Varying a nanobody against a Micromonospora flavin reductase

The target is a flavin reductase from an unclassified Micromonospora, possibly a single domain of it: MEPHRPLKPLWVCAGCGDPWPCAVARLLLRARHETDRVRLYVLLTAVFAQAARDLYTLNPYDTPRPHALFARFVDWSDPRFR

The starting nanobody, numbered sequentially along its chain, is: QVQLQESGGGLVQAGGSLRLSCAASAAISSTYIMGWYRQAPGKERAAAAAAGSGGRTFAADSVKGRFTISRDNAKNTVYLQMNSLKPEDTAVYYCAASRPSRGTTVYWGQGTQVTVSS

The predicted pose of the binder on its target:
Amino acid sequence: MEPHRPLKPLWVCAGCGDPWPCAVARLLLRARHETDRVRLYVLLTAVFAQAARDLYTLNPYDTPRPHALFARFVDWSDPRFR
Amino acid sequence: QVQLQESGGGLVQAGGSLRLSCAASAAISSTYIMGWYRQAPGKERAAAAAAGSGGRTFAADSVKGRFTISRDNAKNTVYLQMNSLKPEDTAVYYCAASRPSRGTTVYWGQGTQVTVSS
């Protein structure tokens, strides 16, 4: 069971209903990649691209700004922050 | 602030049809993405369908061709027409509403049970 997985195409958390990645999802992802934070960062950039495509496809005239979406999906995982 | 209420669930035989409704308590602008998610017993919640702006829709592969999402912005309501129902479609169906440009708040309904008997 993966209780805090993303629910596409809205990218909400399956467990708690918050926007994904939720606080718990972030903690779990950090724990799973404790020894390879760069790999986590790269993975999340790919996930960011998928989320951008999904949200743009459904709502092209009211999408999140790219920097805000990048911050939501990726910035919290920056390997410079232990 | 926005409350969502699902209705239209029930018991139906395989091959049958149901139409779910999700009514919002306040005006939902056309910029919200409305979605239907479902959770079968013992399984994770999964997307069934979603409706965005300008008639844009998404349907999960497992329901493509069988489920059709539509919305009536004048009535603040989104519908899920479910045809050719299978026992595998048995689940609680949840309505959700999100405006991703605003970033964060997702509204969820309480769910409506759909049971498909063989």
């Amino acid at each position: 069971m993966e209780p805090h997985r993303p629910l596409k195409p809205l990218w909400v958390c399956a467990g708690c209903g918050d926007p994904w990645p939720c606080a718990v999802a972030r903690l779990l992802l950090r724990a799973r990649h404790e020894t390879d934070r760069v790999r986590l960062y790269v993975l999340l950039t790919a996930v960011f691209a998928q989320a951008a495509r999904d949200l743009y496809t459904l709502n092209p005239y009211d999408t999140p700004r790219p920097h805000a979406l990048f911050a939501r999906f990726v910035d919290w995982s920056d390997p410079r922050f232990r | 602030q926005v409350q969502l209420q699902e209705s239209g669930g029930g018991l139906v035989q395989a091959g049958g049809s149901l139409r779910l409704s999700c009514a919002a308590s306040a005006a939902i602008s056309s910029t919200y993405i409305m979605g239907w998610y479902r959770q079968a017993p013992g399984k994770e919640r999964a997307a069934a369908a979603a409706a965005g702006s300008g008639g844009r829709t998404f349907a999960a592969d497992s329901v493509k061709g069988r489920f059709t999402i539509s919305r009536d912005n004048a009535k603040n309501t989104v519908y899920l027409q479910m045809n050719s129902l299978k026992p595998e479609d048995t689940a609680v169906y949840y309505c959700a509403a999100s405006r991703p440009s605003r970033g964060t708040t997702v509204y969820w309904g309480q769910g409506t049970q759909v049971t498909v008997s063989s």

The structures and all effects on binding are predictions, plausible estimates that have not been measured.

The first round makes Ile33Val/Ser53Thr. In CDR1, Ile33 lies against the target's Leu10, Leu58 and Asn59, while Ser53 in CDR2 hydrogen bonds to the latter two. The variant ranks lower than the start, which is retained. Valine keeps the same partners, but threonine's side chain bonds to the Leu58 backbone instead of Asn59. Reduced hydrophobic bulk or this redirected bond may be responsible.

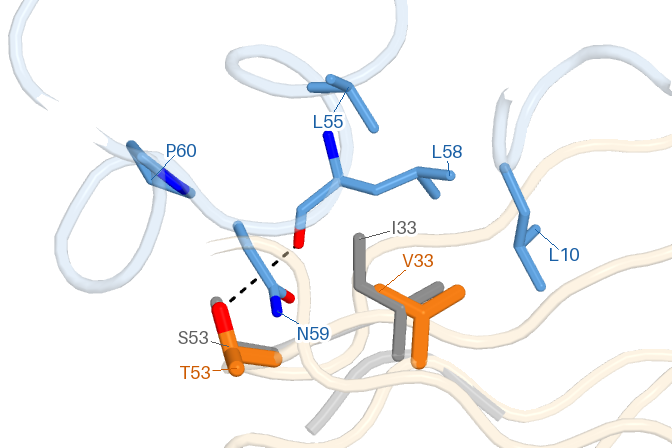
Ile33Val/Ser53Thr near target Leu10, Leu58 and Asn59, with old side chains gray, new ones orange and target residues blue. Dashes in these pictures mark polar contacts in a single prediction; only those that persist from model to model count as bonds in the text.

Ile33Thr/Ala50Tyr revisits that isoleucine and replaces a CDR2 alanine touching the target's Pro9. This pair is computed to be unfavorable. Thr33 hydrogen bonds to target Asn59 but leaves Leu58, and Tyr50 meets Leu10 instead of Pro9. A polar bond may be poor compensation for covering a leucine.

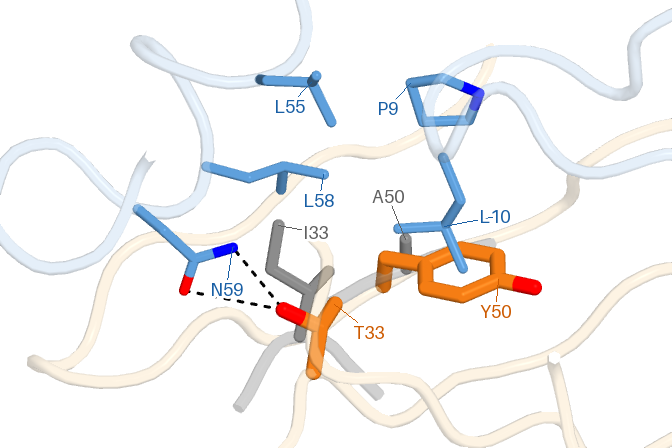
Ile33Thr/Ala50Tyr among target Pro9, Leu10, Leu58 and Asn59.

Next comes Thr31Ser/Phe58Tyr. Thr31 in CDR1 touches the target's Asp62 and bonds through its backbone to Asn59, and Phe58 in CDR2 rests on target Pro9. Predicted to bind more tightly, the variant becomes the best design so far. Both new residues keep their partners, while the binder's Tyr37 gains a hydrogen bond to the backbone of target Leu10 and its Thr104 reaches Pro19. The benefit may be indirect and cannot be assigned to either change.

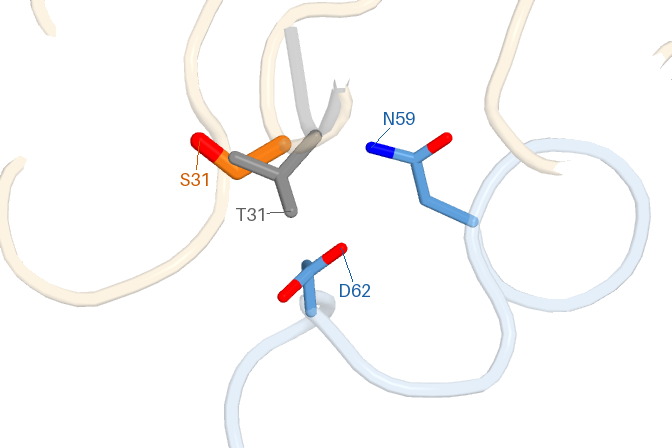
Thr31Ser beside target Asn59 and Asp62.

Tyr58Trp/Ser98Thr enlarges the ring on target Pro9 and a CDR3 serine touching target Leu10. The result ranks below the best design so far. Both contacts persist, so the contacts offer no explanation.

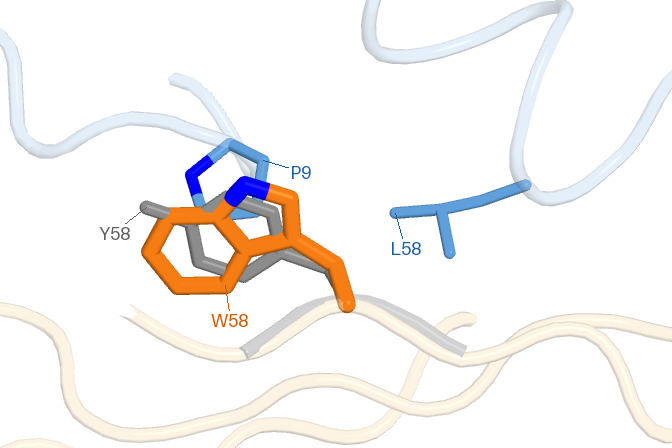
Tyr58Trp beside target Pro9 and Leu58.

Arg56Asp/Ser98Asp places acids at that serine and at a CDR2 arginine lying along the target's Leu58 and Pro60. Binding is predicted to be much weaker, and no reliable complex emerges. Aspartate lacks arginine's long aliphatic stem, and charge is probably costly beside either target leucine.

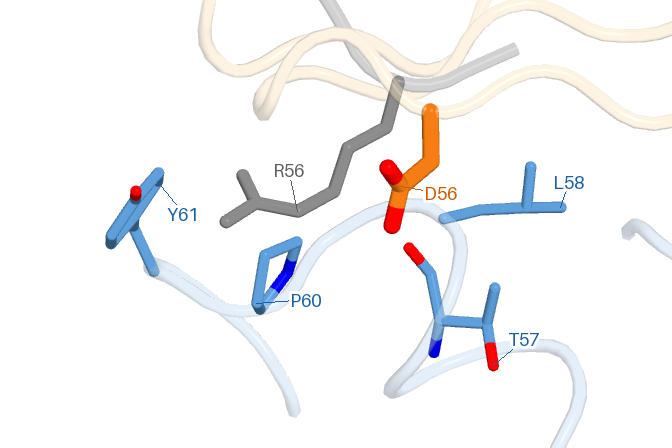
Arg56Asp near target Leu58 and Pro60.

Arg56Val/Val106Phe alters the same arginine and a CDR3 valine that sits on the target's Val12 and Pro19. The combination is computed to be strongly unfavorable, leaving the binder's placement uncertain. Position 56 may again be too short, or the phenyl ring may crowd a site that suits valine.

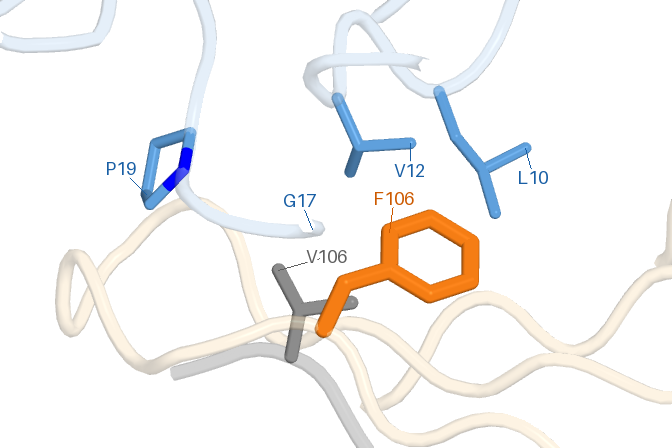
Val106Phe near target Val12 and Pro19.

In Gly35Tyr/Ser53His, rings replace a CDR1 glycine that grazes target Leu10 and the serine bonded to target Leu58 and Asn59. This design ranks far lower. Tyr35 meets the target's Pro9 and Leu10, and His53 keeps bonds to both partners while reaching Tyr61. However, the binder's Ile33, Val106 and Trp108 lose Leu10, Pro19 and Val12 respectively, suggesting that added bulk displaces existing packing.

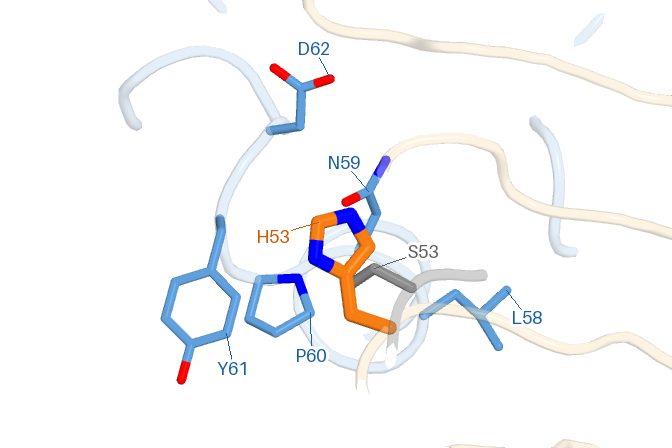
Ser53His near target Leu58, Asn59 and Tyr61.

The following round makes Ser30Asp/Gly52Asn. Ser30 in CDR1 only brushes the target's Asn59, and Gly52 in CDR2 skims Leu58 and Asn59. Much weaker binding is predicted, with no dependable arrangement of the chains. The glycine may leave no room for a side chain, although the new acid could also contribute.

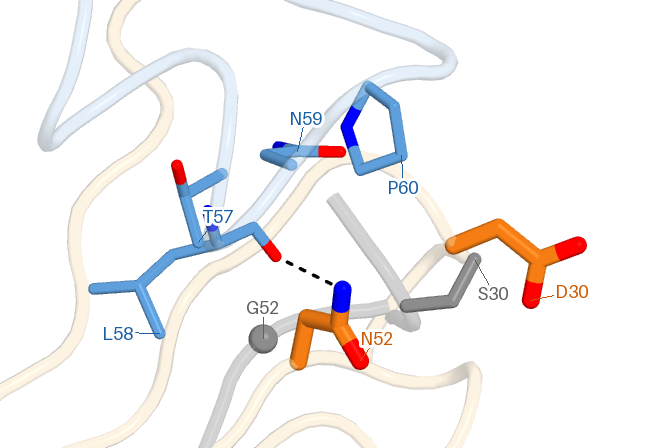
Ser30Asp/Gly52Asn near target Leu58 and Asn59.

Gly52Leu/Ser98Asn puts a hydrophobic residue at that glycine and an amide at the serine on target Leu10. It ranks far lower and cannot be placed with confidence. Since polar and nonpolar replacements of Gly52 fare alike, space or backbone geometry may matter more than polarity.

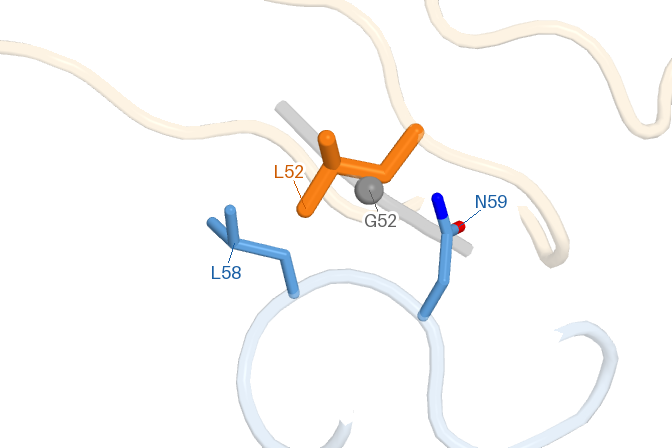
Gly52Leu beside target Leu58 and Asn59.

Gly35Phe/Gly52Pro replaces both glycines, one near target Leu10 and the other near target Leu58 and Asn59. The changes are computed to be highly unfavorable, and no trustworthy binding mode is found. Phenylalanine could obstruct close approach, while proline could distort CDR2.

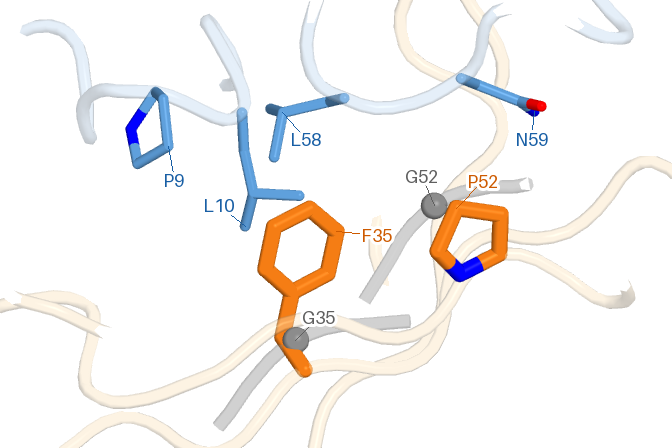
Gly35Phe/Gly52Pro near target Pro9, Leu10, Leu58 and Asn59.

Pro100Gly/Arg102Leu changes CDR3, where Pro100 touches the target's Pro64 and Arg102 has no consistent partner. The pair is computed to be favorable and is carried forward as the best design so far. The Gly100 backbone hydrogen bonds to target Arg72, and Leu102 lies against that same residue, although the binder's Ser101 gives up target Asp62. Removing proline may let the loop adjust, and removing a positive charge may ease its approach to an arginine, but the effects are not separated.

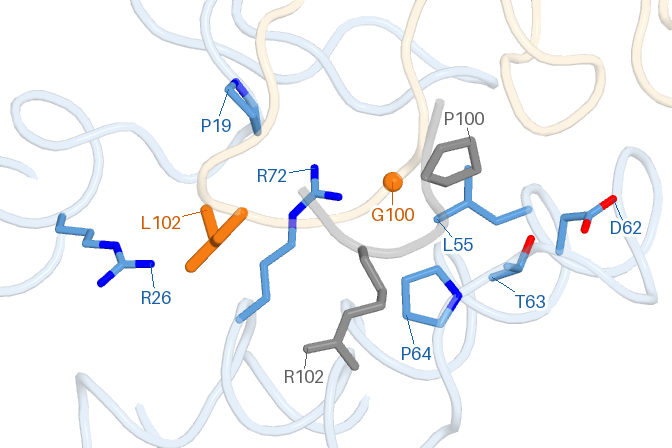
Pro100Gly/Arg102Leu near target Asp62, Pro64 and Arg72.

Ala50Leu/Gly52Ile enlarges two CDR2 residues in faint contact with the target, Ala50 near Pro9, Leu10 and Leu58, and Gly52 near Leu58 and Asn59. The variant is predicted to bind far more weakly. Leu50 presses on Pro9 and Leu10, and Ile52 on Leu58 and Asn59, but the binder shifts. Its Ile33 loses target Leu58 and its Tyr37 loses a bond to target Leu7, as though the new bulk acts as a wedge.

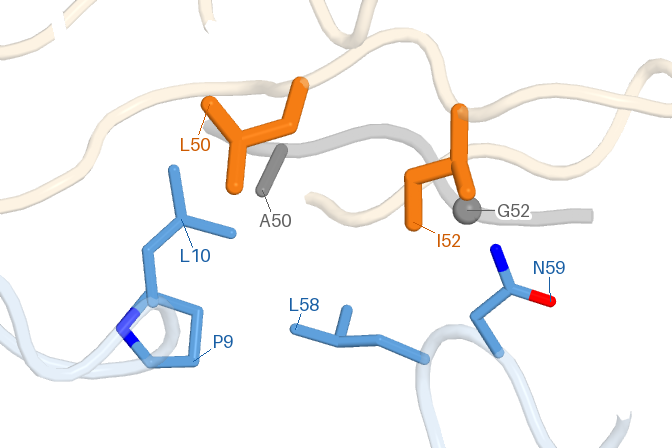
Ala50Leu/Gly52Ile among target Pro9, Leu10, Leu58 and Asn59.

Gly35Phe/Tyr58Val combines a ring at the glycine beside target Leu10 with removal of the ring now covering target Pro9 and Leu58. It ranks much lower, without a credible bound structure. Crowding at position 35 is again plausible, and valine probably cannot span the surface that tyrosine covers.

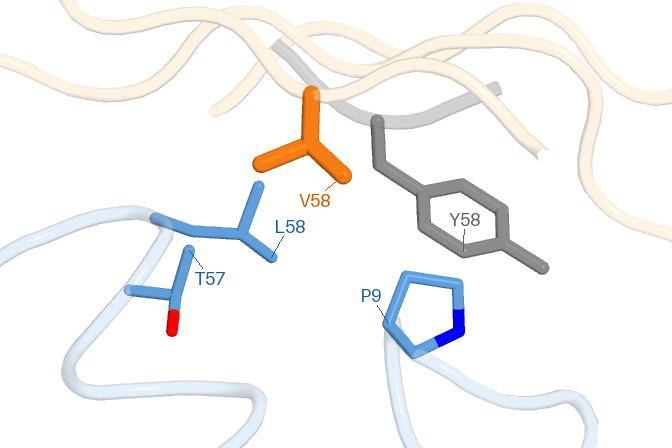
Tyr58Val near target Pro9 and Leu58.

Ser30Asn/Gly35Ser makes smaller substitutions, at a serine grazing the target's Asn59 and Asp62 and at the glycine by Leu10. The computed effect is strongly unfavorable. Asn30 remains peripheral and Ser35 contacts Leu10, but the binder's Tyr37 loses its hydrogen bonds to the backbone of target Leu7 and Lys8. Even a small side chain at position 35 may disturb this region.

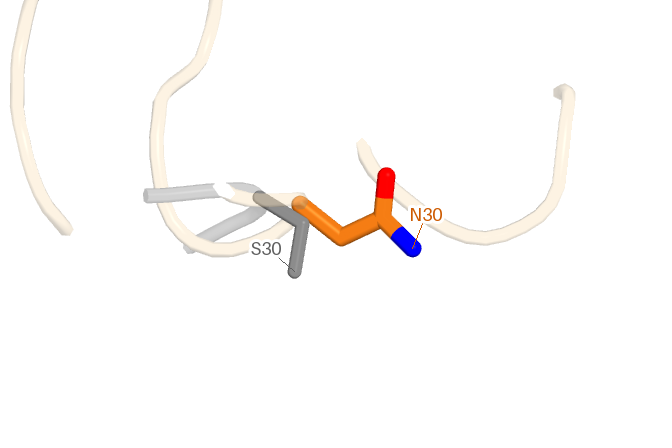
Ser30Asn, with no target residue close enough to be drawn.

Ser30Gln/Ser101Leu changes the same CDR1 serine and a CDR3 serine lightly touching the target's Pro19, Pro64 and Arg72. Predicted binding is far weaker. Gln30 stays at the margin and Leu101 settles against Pro64, which does not account for so large a decline.

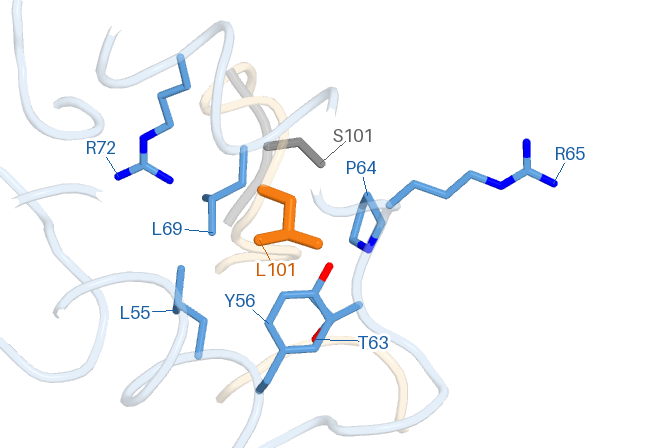
Ser101Leu near target Pro64 and Arg72.

Ile33Leu/Gly100Leu replaces the isoleucine, now touching the target's Leu10, Leu55, Leu58 and Asn59, and the glycine bonded to target Arg72. The design ranks lower. Leu100 takes over Leu55 from position 33, but the backbone bond to Arg72 disappears, as does the binder's Leu102 contact there. Losing this hold on Arg72 is a likely cost.

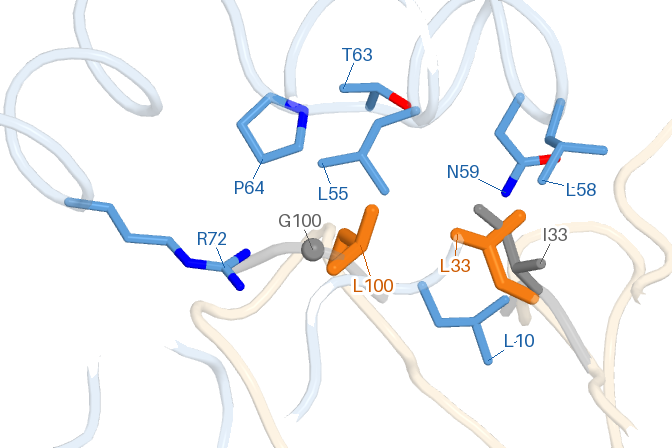
Ile33Leu/Gly100Leu near target Leu10, Leu55, Leu58 and Arg72.

The best design overall carries Thr31Ser/Phe58Tyr/Pro100Gly/Arg102Leu and ranks far above the start, with a moderately confident predicted interface. Its sequence is: QVQLQESGGGLVQAGGSLRLSCAASAAISSSYIMGWYRQAPGKERAAAAAAGSGGRTYAADSVKGRFTISRDNAKNTVYLQMNSLKPEDTAVYYCAASRGSLGTTVYWGQGTQVTVSS

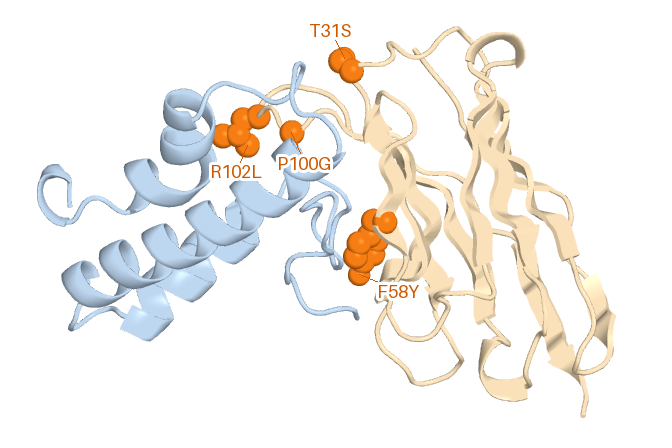
The final complex, with the target pale blue, the binder pale orange and side chains that differ from the start as orange spheres.

The predictions favor a binder that covers this target's exposed leucines and prolines while bonding to its loop backbones. That means isoleucine at binder position 33 against Leu10, Leu55 and Leu58, a long side chain such as Arg56 along Leu58 and Pro60, tyrosine at 58 over Pro9, and compact Val106 on Val12 and Pro19. The binder's Ser31 and Ser53 bond to target Asn59, and its Gly100 and Leu102 together engage Arg72. Framework residues, never varied here, also contribute: Tyr37 and Trp108 combine aromatic packing with bonds to the target backbone, and Glu44 pairs with target Arg5.

The predictions disfavor filling apparent gaps. Every variant replacing the binder's Ser30, Gly35 or Gly52 ranks far lower, and those enlarging Ala50, Ser53, Ser98 or Ser101 also decline. Because the changes come in pairs, individual blame remains uncertain, but the pattern favors keeping these positions small and avoiding acids beside the target's leucines.